Editing a minibinder against a bacterial MPN domain-containing protein

The target was a bacterial MPN domain-containing protein.

Target sequence: MAHKKEVIRISRGAIDLLLVEARANPNIECCGLLGGRDGLISAVLPAKNALQSAKAYEIASEELFALFRRTRAEALEHLGIYHSHPKGENSPSPLDLERAFYPDAAYLIISPDLNASHPVRAFRIVAGRARELPLEIV

Starting binder sequence: MKTLIKLLKEIEEDLEELKKESRSNGSTNAAKYVKVYAPFADQVKAQMRRHRRRRRRRRRRRRRR

Predicted starting complex, target first:
């Protein structure tokens, strides 16, 4: 019986890419997939936000399928899903909770705010409830 | 609708392949993708239901015109 404290590991390069993307357009939530190896997030796979909105995101199902096939073809693990909150705090909204279909994924939410003390936060979302996880930049 | 039906078939084919790969060689990556593909297939099925409801609404609006 092992009760391990969950920590989400992510490379500095991936963090930097997420911040650049989140800051590129203050009016649209960016989004995409996170991949890597041995549990380390090291690949950022951007997707188009089909809603083109600052308050919600959606990845079209055809694009999402192509992204899953791409990560598999590159021998990457699917480790997470990200999106930004260009307006407001980088914690899960009620809509984010409702739309979280992947209980095994890390959900990373990015704030573009230069003054944010924690501009990237990570969560596990299960049955509409979020649990924040520590993030370790390696 | 026909594009969603085709997509679902392809997802389910990939899922069956992943299940076989996971069992035959013990690949942990294949097992992880089974856990991704299954809820993804359910998400697409839900999208198909919403698409059918939108088409019914659009047809009713046109007929009233």

Every structure and binding outcome described here was predicted by computation, and none was measured.

Round 1 applied T3R+Y33F+Q43H to the starting binder. On its first helix, Thr3 had grazed target Glu62. On its second, Tyr33 had hydrogen-bonded to target Thr71 and the backbone of Leu76 and His78, while lying against Arg72, Glu77 and His78. Binder Gln43 had touched target Phe101 and hydrogen-bonded to Tyr102. The combination was predicted to be beneficial and became the running best. Phe33 rested against target Thr71, Arg72 and His78 without those hydrogen bonds, while Arg3 and His43 made only glancing contacts. The tyrosine hydroxyl seemed dispensable, although no single edit could take the credit.

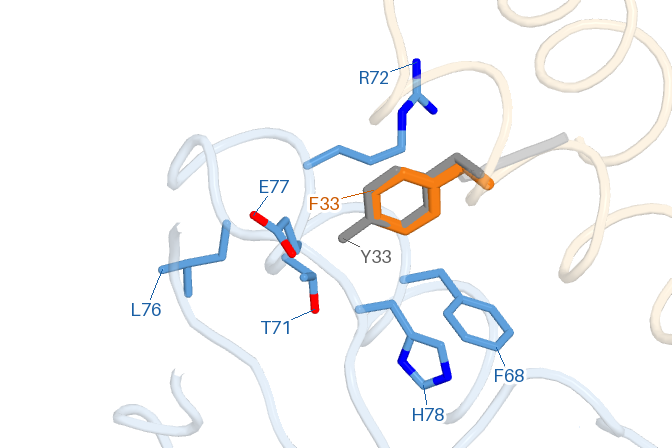
Y33F, with the old side chain in gray, the new one in orange, and target residues including Thr71, Arg72 and His78 in blue. Each close-up shows one of several predicted models, with close polar atoms joined by dashes; the text goes by what most predictions agree on, which may be fewer bonds.

Round 2 tried L18P+F33D+Y37V. Binder Leu18, on the first helix, had touched target Arg72, as had Phe33. Binder Tyr37 had met target Phe65, Phe68 and Arg72, hydrogen-bonding to the last. These edits were predicted to destabilize the complex severely. The binder could not be placed reliably, perhaps because proline disrupted one helix while the other lost two aromatic rings.

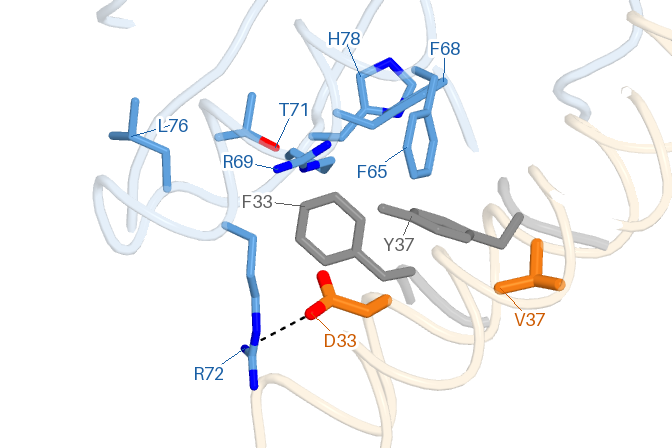
F33D+Y37V near target Phe65, Phe68, Arg72 and His78.

Round 3 made I11M on the first helix, where isoleucine had leaned against target Phe65. The variant was expected to be a much weaker binder than the running best. Met11 still reached Phe65, but contacts shifted elsewhere, and binder Asp14 lost a salt bridge to target Arg72. Branched isoleucine may have fitted better than flexible methionine, though the contacts did not explain so large an effect.

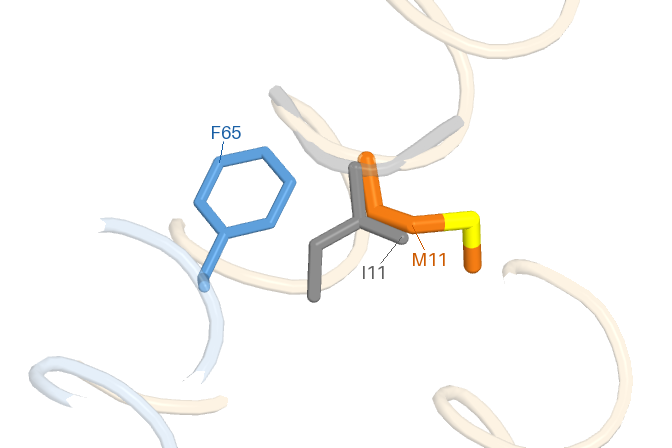
I11M beside target Phe65.

In round 4, F33M replaced the ring lying against target Thr71, Arg72 and His78. This was expected to reduce affinity. Met33 only brushed target Phe68, Thr71 and His78, and binder Tyr37 lost its hydrogen bond to target Arg72. A slender chain probably covered this patch less well than a flat ring.

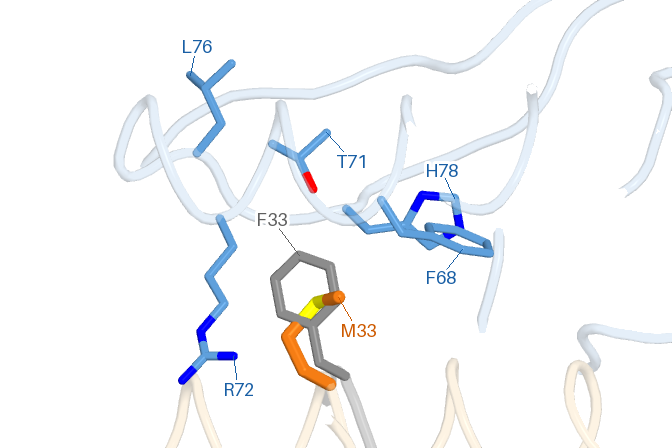
F33M near target Phe68, Thr71 and His78.

Round 5 combined L7F+F33K+Q47M. On the first helix, Leu7 had contacted target Ser61, Glu62 and Phe65. On the second, Phe33 had occupied the patch by target His78, and Gln47 had hydrogen-bonded to target Ser61. The set was predicted to be strongly deleterious. No dependable bound arrangement emerged. Putting a charged lysine in place of the ring beside target Arg72 was a plausible cause, but the other edits could have contributed.

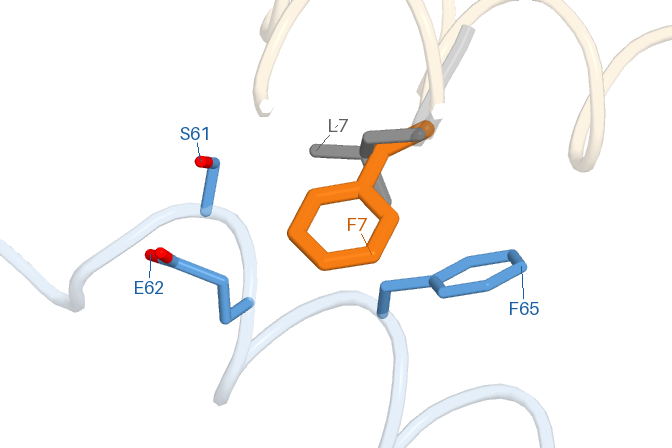
L7F with target Ser61, Glu62 and Phe65.

Round 6 reversed the charge of the binder's terminal residue with R65D. That loop arginine had made no lasting contact with the target. The edit was predicted to be neutral and was not kept. Asp65 was equally unengaged, which likely explained why its charge mattered little.

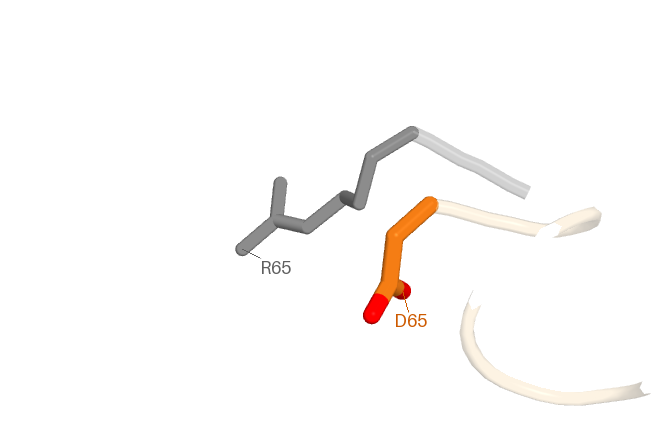
R65D, with the old binder overlaid on the new pose and no target residue near enough to draw.

Round 7 introduced L4F+N29S+F40L. Leu4, on the first helix, had lacked a steady partner. On the second, Asn29 had touched target Glu77 and hydrogen-bonded to the Leu76 backbone, and Phe40 had spanned target Ser61, Leu64, Phe65 and Phe68. The result was expected to be a weaker binder. Phe4 reached target Ser61, Ser29 disengaged, and Leu40 retained only target Leu64 and Phe68. Reduced coverage of this hydrophobic surface was a likely cost, though it was not isolated.

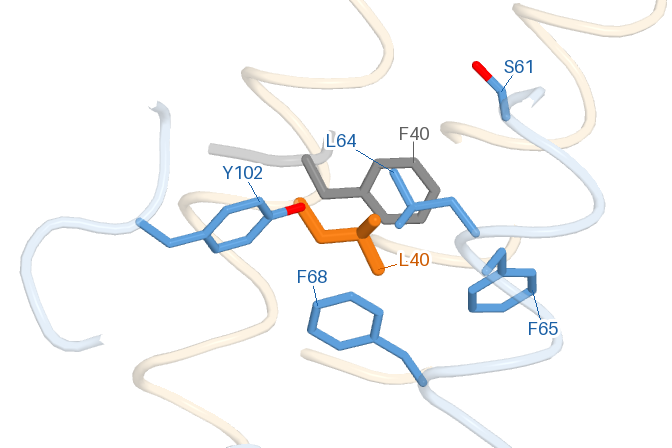
F40L with target Ser61, Leu64, Phe65 and Phe68.

Round 8 tested E10A+F33W+Y37S. Glu10, on the first helix, had touched target Phe65, while binder Phe33 and Tyr37 together had covered target Phe65, Phe68, Thr71, Arg72 and His78. The edits were predicted to destabilize the complex. Ala10 still met target Phe65 and Trp33 extended to target Phe68, but Ser37 made no lasting contact. Serine was probably too short to replace the tyrosine.

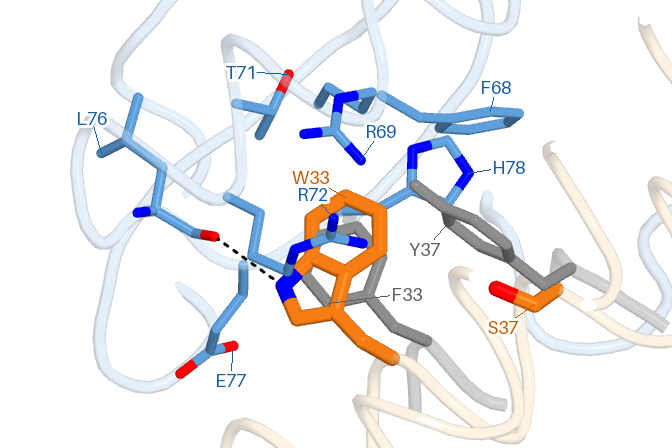
F33W+Y37S near target Phe68, Thr71, Arg72 and His78.

Round 9 made Q47V, replacing the glutamine that had hydrogen-bonded to target Ser61. Affinity was expected to stay about the same, so the running best stood. Val47 skimmed target Glu58 and Ser61, and binder His43 gained a hydrogen bond to target Tyr102. The original bond was apparently minor or readily compensated.

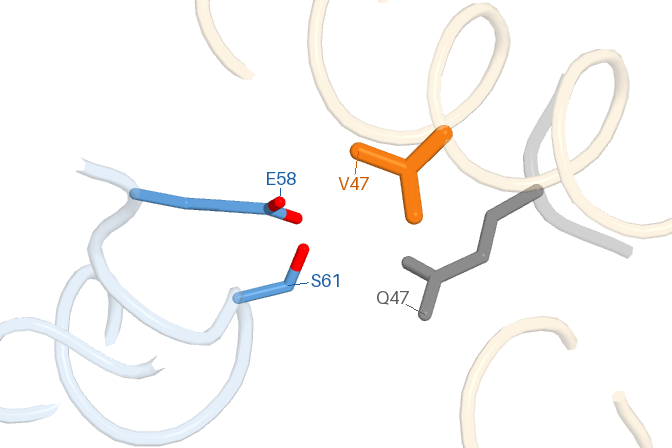
Q47V beside target Glu58 and Ser61.

Round 10 placed I11P+D14Y+L18M along the first helix. Ile11 and Asp14 had contacted target Phe65, Asp14 had formed salt bridges with target Arg69 and Arg72, and Leu18 had touched that same Arg72. The combination was expected to reduce affinity sharply. The model offered no trustworthy complex to inspect. Proline, which cannot donate a backbone hydrogen bond, may have broken the helix, while tyrosine removed a charge suited to the arginines.

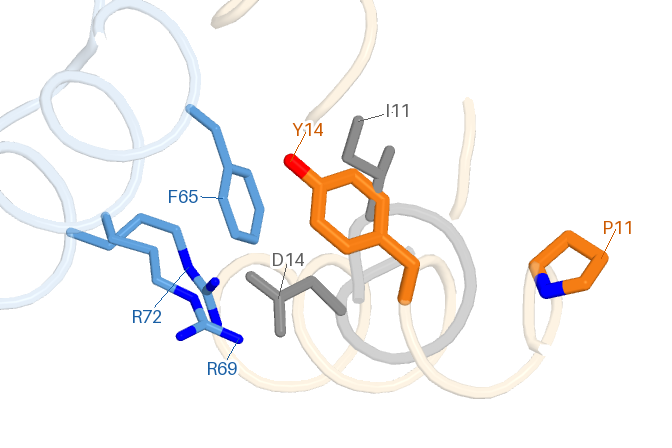
I11P+D14Y near target Phe65, Arg69 and Arg72, with the variant overlaid on the earlier design's pose.

Round 11 tried L4F alone, at the leucine that had no steady target partner. It was predicted to be neutral and was set aside. Phe4 only grazed target Ser61, and contacts elsewhere were both gained and lost. This suggested that N29S or F40L had caused the decline in round 7.

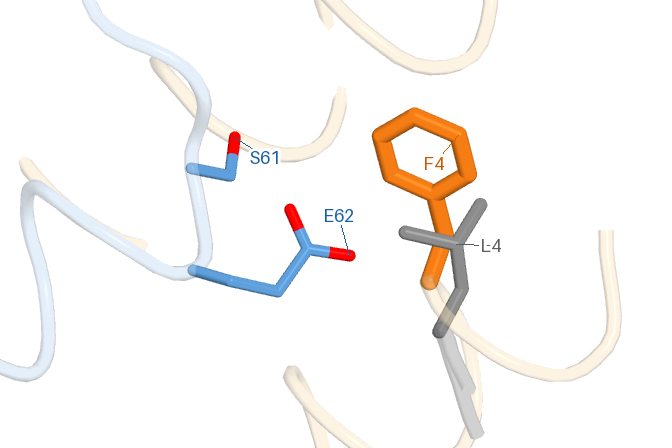
L4F near target Ser61 and Glu62.

In round 12, F33G removed the side chain that had met target Thr71, Arg72 and His78. A far weaker binder was expected. Gly33 had no persistent target contact, and binder Asp14 lost its bridge to target Arg72. Glycine probably left the patch uncovered and may also have loosened the helix.

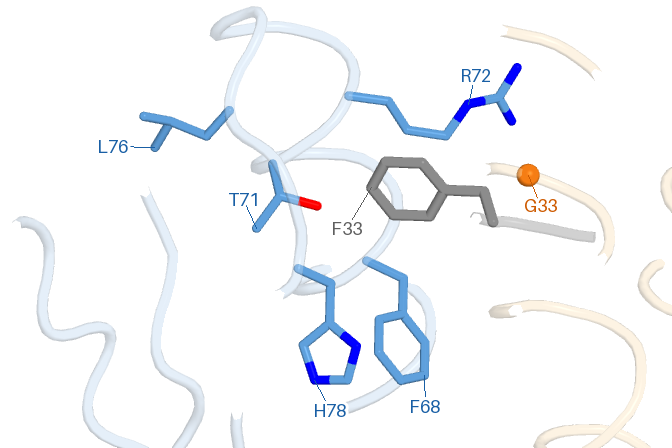
F33G with target Thr71, Arg72 and His78.

Round 13 made F33W alone, replacing the same phenylalanine against target Thr71, Arg72 and His78. The edit was expected to enhance affinity, and this variant became the running best. Trp33 kept those partners and added target Phe68, although binder Tyr37 lost touch with Phe68 and binder Asn29 disengaged. The broader ring system likely filled the patch more fully. In round 8, its benefit had evidently been outweighed by the accompanying edits.

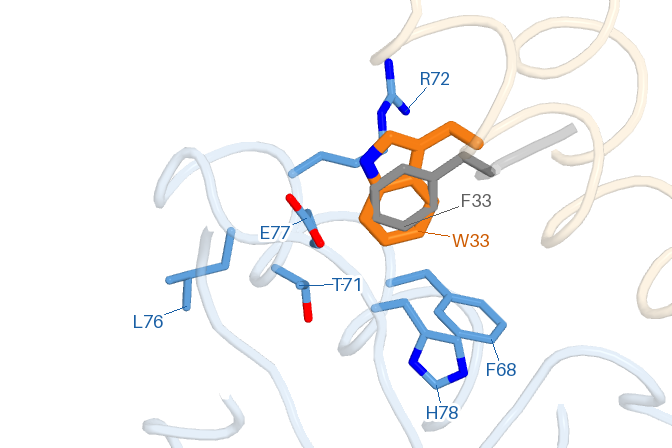
F33W among target Phe68, Thr71, Arg72 and His78.

Round 14 applied P39N to the new running best, whose second-helix proline had rested on target Phe101. The complex was predicted to be about as stable as before, and proline stayed. Asn39 met target Tyr102 instead, while binder Ala46 picked up target Phe101, suggesting a roughly even exchange.

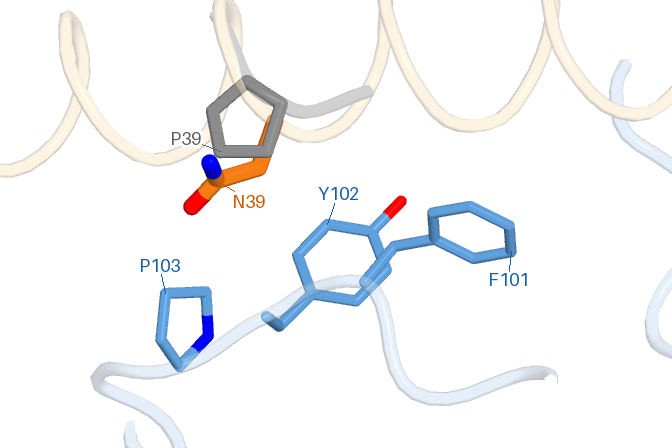
P39N near target Phe101, Tyr102 and Pro103.

Round 15 tested E10N, where glutamate had lain against target Phe65. This was predicted to be neutral and was not carried forward. Asn10 preserved the contact, so the charge seemed unnecessary. That tolerance also pointed toward Y37S as the main liability in round 8.

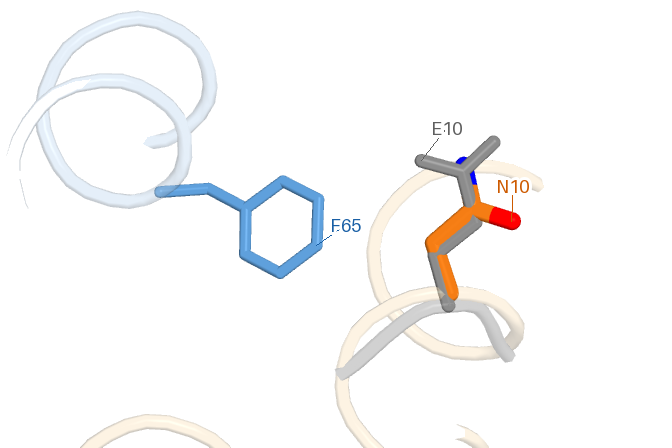
E10N beside target Phe65.

Round 16 combined E10S+L18I+F40R. Glu10 had touched target Phe65, Leu18 had touched target Arg72, and Phe40 had nestled among target Ser61, Leu64, Phe65, Phe68 and Phe101. The edits were predicted to be deleterious. Ser10 and Ile18 kept their partners, but Arg40 retained only target Leu64 and Phe68 while adding a hydrogen bond to Tyr102. Binder Lys32 also lost its salt bridge to target Glu77. A charge in such hydrophobic surroundings was the likeliest problem, though F40R was never tried alone.

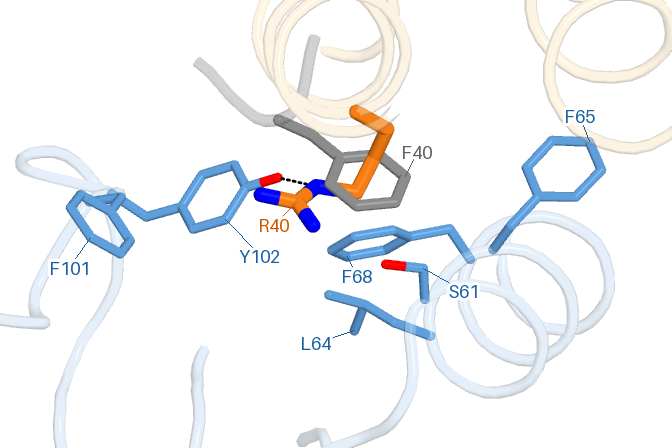
F40R among target Leu64, Phe65, Phe68, Phe101 and Tyr102.

The best design overall came from round 13 and differed from the start by T3R+Y33W+Q43H. It was expected to be a stronger binder than the starting design, and its interface was predicted with confidence.

Final binder sequence: MKRLIKLLKEIEEDLEELKKESRSNGSTNAAKWVKVYAPFADHVKAQMRRHRRRRRRRRRRRRRR

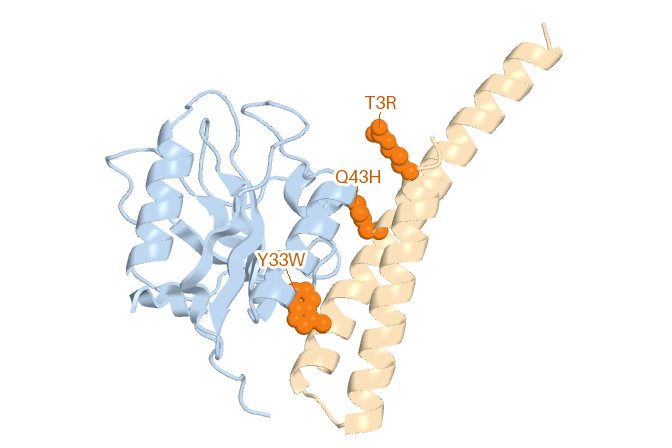
The whole final complex, with the target in pale blue, the binder in pale orange, and side chains that differ from the start as orange spheres.

The predictions favored an aromatic face on the binder's second helix. The clearest preference was for tryptophan at position 33, against target Phe68, Thr71, Arg72 and His78. Evidence from combined edits also supported keeping binder Tyr37 by target Phe65 and Arg72, and binder Phe40 over target Leu64, Phe65 and Phe68. On the first helix, isoleucine was strongly preferred to methionine at position 11. The best design also retained Leu7, Leu18 and an acidic Asp14 facing target Arg69 and Arg72, though none of these was edited alone.

Binder positions 4, 10, 39, 47 and 65 tolerated the single edits tried. The predictions disfavored nonaromatic residues at position 33 and, less certainly, smaller side chains at 37 or 40, a positive charge at 40, and prolines within the first helix.